Designing a nanobody against a Dyella Crp/Fnr family transcriptional regulator

Target, the Dyella regulator: MEPTSSMLGEIRATRELQIRTVIEQAPWFEGGRPETLAALLDHATARQLRRGDSLSRSGERIQQLTLIIDGVLEVSFTARSGRRHITGYAVQGELFNLVPFMDGQGAGRDTVALTDTLILQLSRPLVTTLMAEDPALSAGITLLLCQRSRHTYDALTDTALLSLRQRLVRMLLHLGSQVGRPRADGIHLLPKMSQTQLAEYVGGSRTKINQELKQLEQEEIIKVAYSKIVIRDEARLMAIAIDR

Starting nanobody, numbered sequentially along the chain: QVQLVESGGGSVQAGGSLRLSCAASGNTSDIVLLGWFRQGPGKEREGVASINLKTGKIYYTDSVKGRFTISQDNAKNTIYLQMNSLKPEDTAMYFCAGMGKYHSGPTRGYLQFYWGRGTQVTVSS

In silico complex, binder last:
């Protein structure tokens, strides 16, 4: 049974409200003009990715800026050996591929949809025009790039100064906030991550990561089964993460 | 960025009560967890209580369970620590601390941590 024209109009209005809400709440849009929001809604392209669909590959020339409306993108690179290394996730409200879009130097990583993902794709003429016409948008994107630069510097500092336990705990908290699903028994991390993947993500040996995971599990702070991680006590993770 | 300002510290006799507050200002929408830490004379800093601002889940260290209550007022971006049945062992500088998230451009996300300046709590015997 096909929907009526009234039902189709309601579905389109619901999607538009979802997109509007994401843009309005995004930190990079703070202070943006109503005309900028209207232009994004009118001229951007909505695209539904199915789980497993590729968004971009390393080296690919990026012609469109991506805004994630709903869902999760998984970011990785493929080593010369052919092995795929997960390096991060991108979630609702995030501008993805911003750097290669801005500097034209090709995507740095491979990106696939971890879940069914709704994105908004923004053409270069659209973005360029809106940044020129709306100083708040230009400032917001600039501040986002500054924040990402600080994250990179802080991550390097953390590797030098924090214990492996603290780095692992901080990674678990971040994954929990990004890709965690709250349940009665804790926060279930959406991606499955092996001890090897966790060690590569955190920057430590597989053996030492396994020891730290076992200790956290013995303390009932997490549960690990078949590479699935459940955060049982997020507040105790925070206490460990904050202690320096 | 985010600033955390504590208030409500002071001196009380054992068995007394105090209520601490921590007001958060700045880009508070990115804060995920807020909590209280304390550092007693000659001791290392320890976690006391925390609250997840998204889920409302609360943690207490064992030594304060049943005596301390953390709560939040979202309208004012403020959390509170109600401290009842205070003991001399609770004497410490109490710090508000927060955890927020950054979006990462490189390869992994990063958490931003915020600290207040602290407020002194002194419990006399």
């Amino acid at each position: 049974m096909e929907p009526t024209s009234s039902m189709l109009g309601e579905i389109r209005a619901t999607r538009e409200l979802q997109i509007r809400t994401v843009i309005e709440q995004a930190p990079w849009f703070e202070g943006g003009r109503p005309e900028t929001l209207a232009a994004l809604l009118d001229h951007a392209t909505a695209r539904q990715l199915r789980r497993g669909d590729s968004l971009s590959r390393s080296g690919e020339r990026i012609q469109q800026l991506t805004l994630i409306i709903d869902g999760v993108l998984e970011v990785s690179f493929t080593a010369r050996s052919g092995r795929r290394h997960i390096t991060g996730y991108a979630v609702q409200g995030e501008l993805f591929n911003l750097v290669p879009f801005m500097d034209g130097q090709g995507a740095g990583r491979d990106t696939v949809a971890l879940t069914d993902t709704l994105i908004l794709q923004l053409s270069r003429p659209l973005v360029t025009t809106l940044m020129a016409e709306d100083p708040a948008l230009s400032a917001g994107i600039t501040l986002l790039l500054c924040q990402r630069s600080r994250h990179t510097y802080d991550a390097l500092t953390d590797t030098a100064l924090l214990s492996l336990r603290q780095r692992l705990v901080r990674m678990l908290l971040h994954l929990g906030s990004q890709v965690g699903r709250p349940r009665a028994d804790g926060i279930h991390l959406l991606p499955k991550m092996s001890q090897t993947q966790l060690a590569e993500y955190v920057g430590g040996s597989r053996t030492k990561i396994n020891q730290e995971l076992k200790q956290l599990e013995q303390e009932e702070i997490i549960k690990v089964a078949y590479s699935k991680i459940v955060i049982r006590d997020e507040a105790r993770l925070m206490a460990i993460a904050i202690d320096r | 960025q985010v600033q955390l300002v504590e208030s409500g510290g002071g001196s009380v006799q054992a068995g007394g009560s105090l209520r601490l507050s921590c007001a958060a200002s700045g880009n508070t929408s990115d804060i995920v967890l807020l909590g209280w830490f304390r550092q007693g004379p000659g001791k290392e800093r320890e976690g006391v209580a925390s609250i997840n601002l998204k889920t409302g889940k609360i943690y207490y260290t064992d030594s304060v369970k049943g005596r301390f209550t953390i709560s939040q007022d979202n309208a004012k971006n403020t959390i509170y620590l109600q401290m009842n049945s205070l003991k001399p062992e609770d004497t410490a500088m109490y710090f508000c601390a927060g955890m927020g998230k950054y979006h990462s451009g490189p390869t992994r996300g990063y958490l931003q941590f915020y600290w207040g300046r602290g407020t002194q709590v002194t419990v006399s015997s």

All structures and effects described here came from computational prediction, and real binding may differ.

The first candidate combined p.His103Tyr and p.Arg108Gly in CDR3. Binder His103 had hydrogen-bonded through its backbone to target His151, and binder Arg108 to target Thr87 and Tyr201. Predicted affinity stood about level with that of the starting design, which remained the template for further edits. The pose shifted, with the tyrosine against target Pro27, Glu94 and Leu144 and the glycine only grazing the target. A gain and a loss may have cancelled.

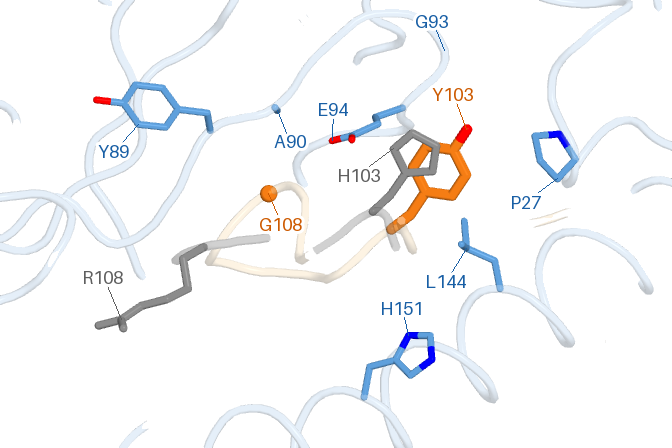
The p.His103Tyr and p.Arg108Gly edits near target Pro27, Tyr89, Glu94 and His151, with old side chains gray, new ones orange and target residues blue. In every panel, a dashed line is a polar contact in that particular model; the discussion ignores those that don't recur across predictions.

Next, p.Leu111Tyr replaced a CDR3 leucine that rested on target Arg170, Leu173 and His174. The variant was predicted to bind more weakly than the template and was dropped. No reliable pose emerged, but a long aromatic side chain plausibly fitted this helical surface less well than leucine.

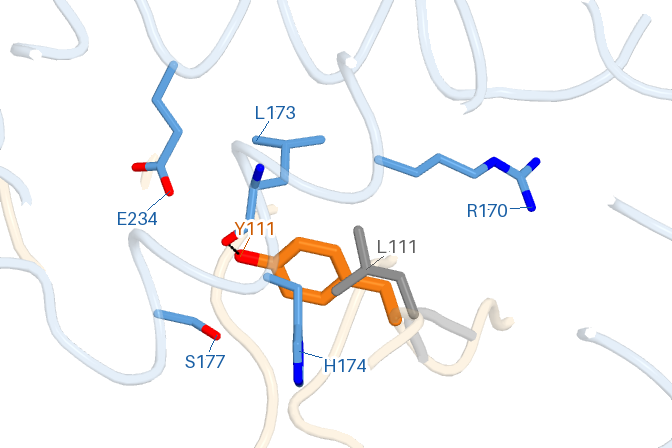
The p.Leu111Tyr edit near target Arg170, Leu173 and His174.

The edits p.Gly105Ser and p.Phe113Pro came together in CDR3. The glycine had brushed target Arg148, while the phenylalanine lay against target Arg170, Ala241 and Ile242. With both introduced, predicted binding was weakened, and the template stayed. The pose was uncertain. Losing the ring could have removed useful packing, though the serine might also have contributed.

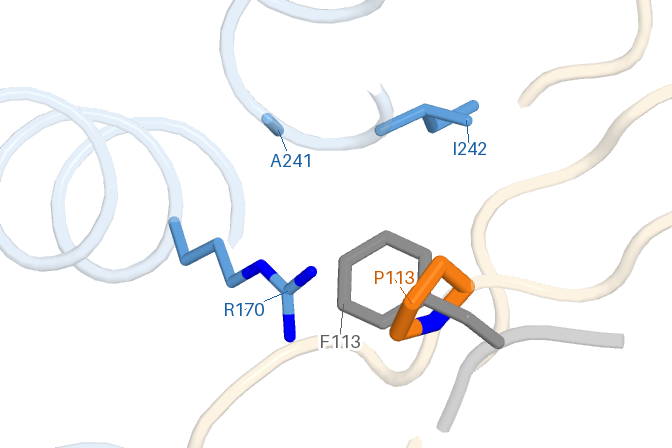
The p.Phe113Pro edit near target Arg170, Ala241 and Ile242.

Another CDR3 candidate paired p.Lys101Val with p.His103Tyr. The lysine had scarcely reached target Ser177, and the histidine had its backbone bond to target His151. Predicted affinity rose above that of the template, so both edits were carried forward. In a shifted pose, the valine met target His174 and Ser177, the tyrosine met target Ala90, Glu94 and Gln178, and binder Thr55 reached target Pro182. The added packing probably helped, but neither edit could be credited alone.

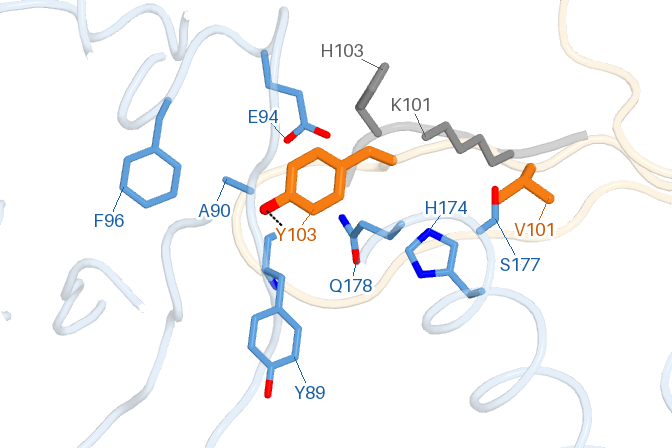
The p.Lys101Val and p.His103Tyr edits near target Ala90, Glu94, His174, Ser177 and Gln178.

With p.Gly109Phe, a ring replaced a CDR3 glycine that lightly touched target His174. The variant was expected to bind far more weakly than the template and was discarded. The complex could not be modelled with confidence. Glycine fits tight spaces and permits unusual backbone angles, and the loop may have needed either property.

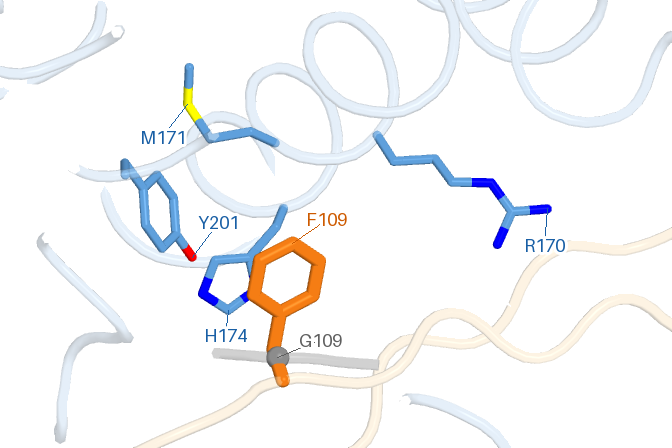
The p.Gly109Phe edit near target Arg170, Met171, His174 and Tyr201.

In CDR2, p.Thr55Phe changed the threonine lying on target Pro182. Predicted binding improved, and this candidate became the template. The phenylalanine covered both Pro182 and Ile187 of the target, and binder Lys57 gained contact with target Gly186. These nonpolar strand residues probably suited a broad hydrophobic ring better than a small, polar threonine.

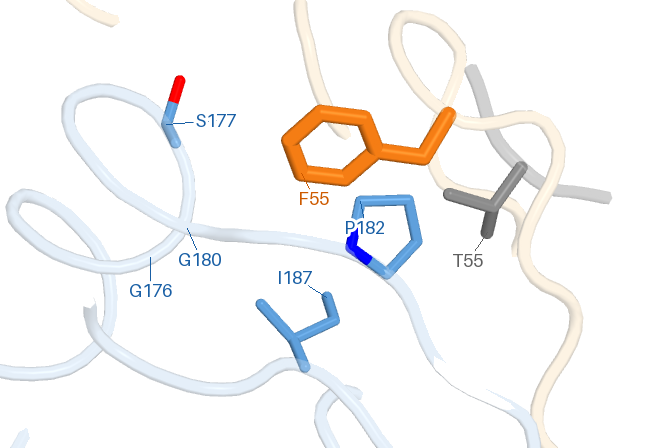
The p.Thr55Phe edit near target Pro182 and Ile187.

The edit p.Phe113Val returned to the CDR3 ring on target Arg170, Ala241 and Ile242. Computed affinity fell below that of the template, which was retained. Of those three partners, valine reached only Ile242. Hydrophobic character alone was apparently insufficient without the reach of phenylalanine, in keeping with the earlier proline candidate.

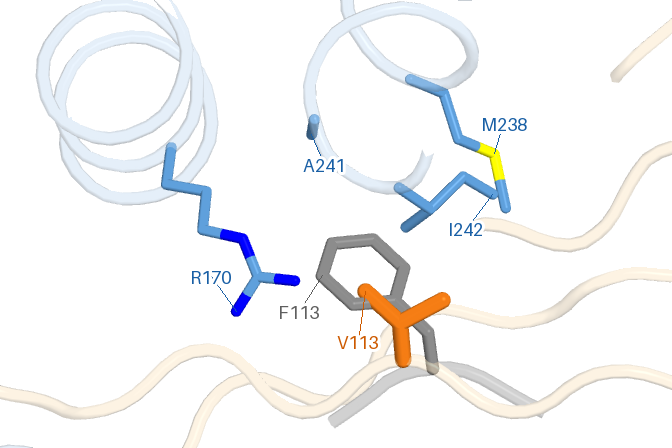
The p.Phe113Val edit near target Arg170, Ala241 and Ile242.

Then came p.Tyr103Asn with p.Gly109Val. The tyrosine had rested against target Glu94 and Gln178, and the glycine had skimmed target His174. The variant was the weaker predicted binder, so the template stood. Asparagine hydrogen-bonded to target Glu94 and valine pressed on target His174, while binder Pro106 and Arg108 lost their hydrogen bonds to the target. Either removing the ring or crowding the glycine site could have been responsible.

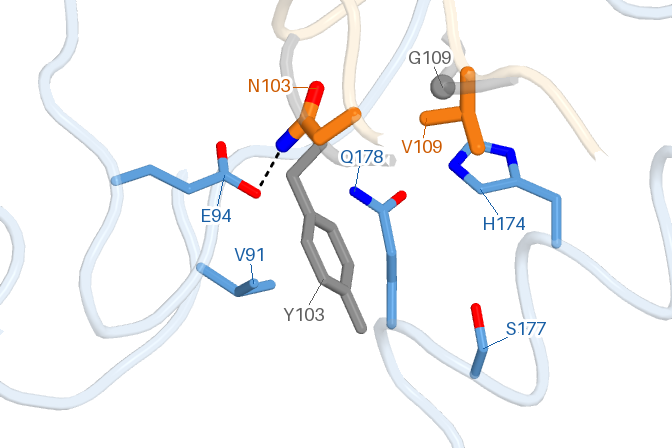
The p.Tyr103Asn and p.Gly109Val edits near target Glu94, His174 and Gln178.

The edit p.Arg108Ala shortened a CDR3 arginine that bonded to the backbone of target Thr87 and Tyr201 and lay against the latter. Predicted binding was essentially unchanged, and the edit was not adopted. Alanine made no lasting contact with the target. Well connected as the arginine looked, it seemed to add little overall, perhaps because its polar groups were about as well satisfied by water.

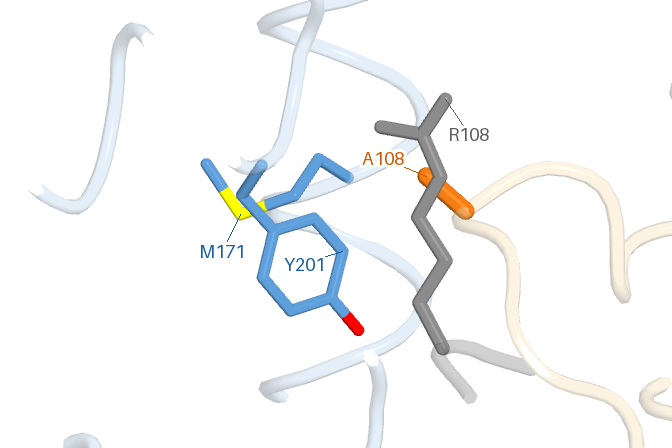
The p.Arg108Ala edit near target Met171 and Tyr201, with the old binder laid onto the new pose.

In p.Tyr102Ala, a CDR3 ring lying on target His151 gave way to a methyl group. Modelled affinity stood about level with that of the template, which was kept. Alanine still touched target His151. Binder Tyr110 gained a hydrogen bond to target Asp158, while binder Pro106 lost one to target Thr87. The ring appeared dispensable.

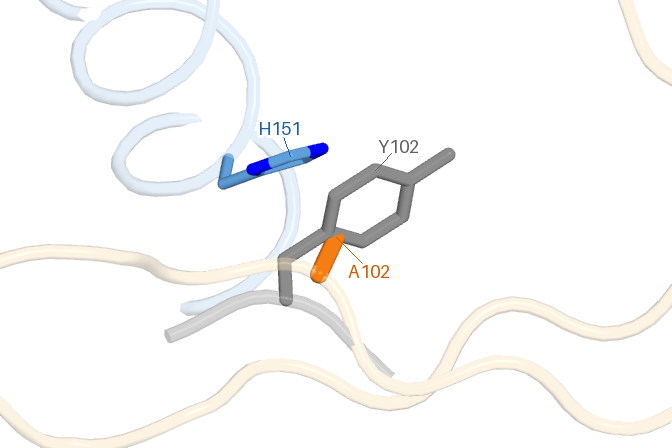
The p.Tyr102Ala edit beside target His151.

The edit p.Pro106Ala altered a CDR3 proline that contacted target Phe96 and bonded through its backbone to target Thr87. Variant and template were predicted to bind about equally, so the proline stayed. Alanine only brushed those residues, but binder Ser104 gained a backbone hydrogen bond to target Arg148, which may have compensated.

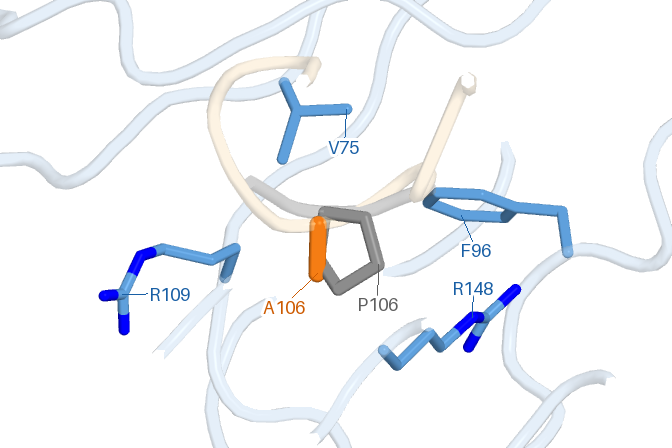
The p.Pro106Ala edit near target Val75, Phe96, Arg109 and Arg148.

One candidate joined p.Gly109Arg and p.Tyr110Phe. The glycine had sat at the edge of target His174, and the tyrosine on target His151 and Asp154. Predicted binding was greatly weakened, and both edits were set aside. Arginine formed a salt bridge with target Glu94, and phenylalanine lay on target His151, Thr152 and Ala155, but binder Pro106 and Arg108 again lost their hydrogen bonds. Every candidate replacing binder Gly109 had fared worse, suggesting that a side chain there disturbed the loop, although losing the tyrosine hydroxyl might also have mattered.

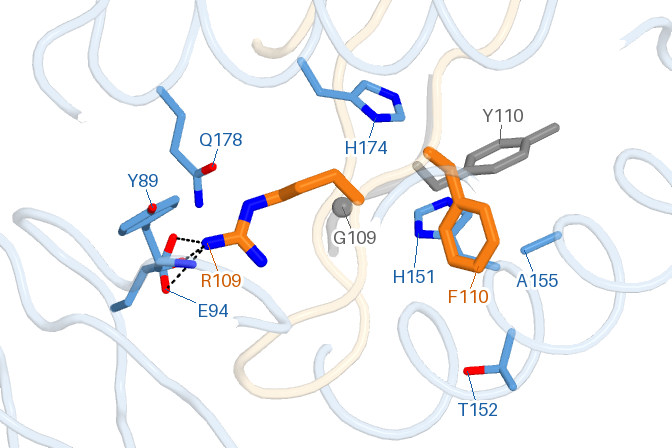
The p.Gly109Arg and p.Tyr110Phe edits near target Glu94, His151, Ala155 and His174.

With p.Tyr102Ser, the ring on target His151 was exchanged for a small polar side chain. Expected affinity was about the same as that of the template, which did not change. Serine kept the contact, while binder Pro106 and Arg108 lost backbone bonds to target Thr87. Those bonds again seemed of little consequence.

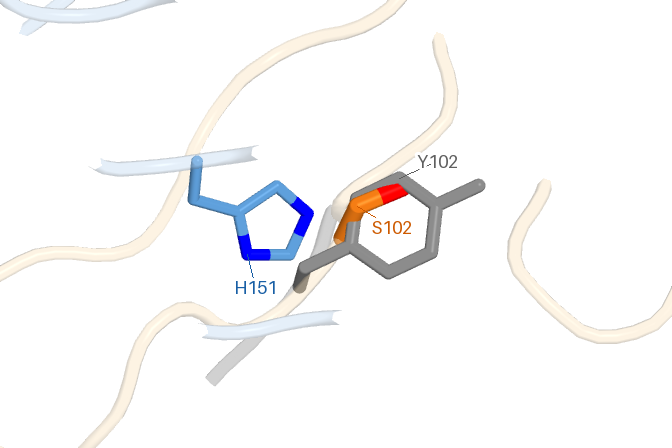
The p.Tyr102Ser edit beside target His151.

The edit p.Tyr102Pro replaced the same tyrosine on target His151. This variant was predicted to bind far more tightly and became the template. Proline also touched target His151, while binder Tyr103 gained packing on target Pro27 and a hydrogen bond to target Trp28. Binder Lys57 reached target Pro182, and a few contacts elsewhere were lost. Since alanine and serine had made little difference, smaller size was an unlikely explanation. Proline restricts the backbone and may have held CDR3 in a shape that seated the neighboring tyrosine well.

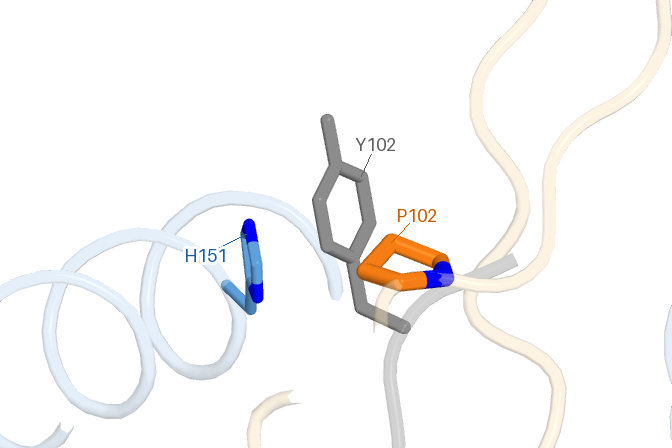
The p.Tyr102Pro edit beside target His151.

That candidate was the best overall, carrying p.Thr55Phe, p.Lys101Val, p.Tyr102Pro and p.His103Tyr. It had a confidently modelled interface and was predicted to bind far better than the starting design.

Final nanobody: QVQLVESGGGSVQAGGSLRLSCAASGNTSDIVLLGWFRQGPGKEREGVASINLKFGKIYYTDSVKGRFTISQDNAKNTIYLQMNSLKPEDTAMYFCAGMGVPYSGPTRGYLQFYWGRGTQVTVSS

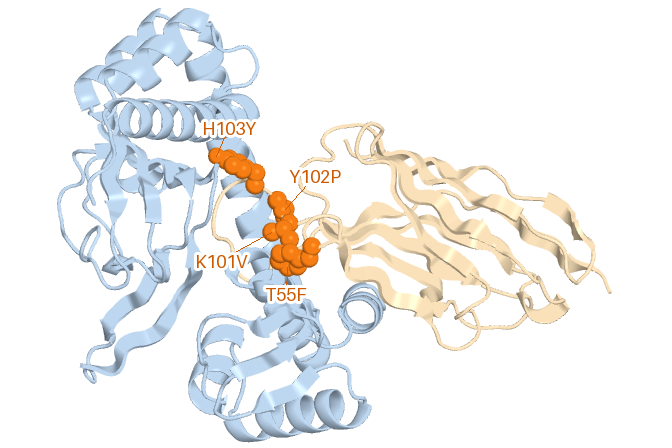
The final complex, with the target pale blue, the binder pale orange and side chains that differ from the start as orange spheres.

Against this target, the predictions favored hydrophobic packing from binder Phe55 on target Pro182 and Ile187, Leu111 on target Arg170, Leu173 and His174, and Phe113 on target Arg170, Ala241 and Ile242. They also favored a rigid proline at binder position 102, flanked by Val101 against target His174 and Tyr103 near target Pro27, Trp28 and Glu94, although those two neighbors were adopted only as a pair. Binder Pro106 and Arg108 each tolerated alanine, despite their hydrogen bonds. The predictions argued against replacing binder Gly109, enlarging Leu111 to tyrosine or shrinking Phe113.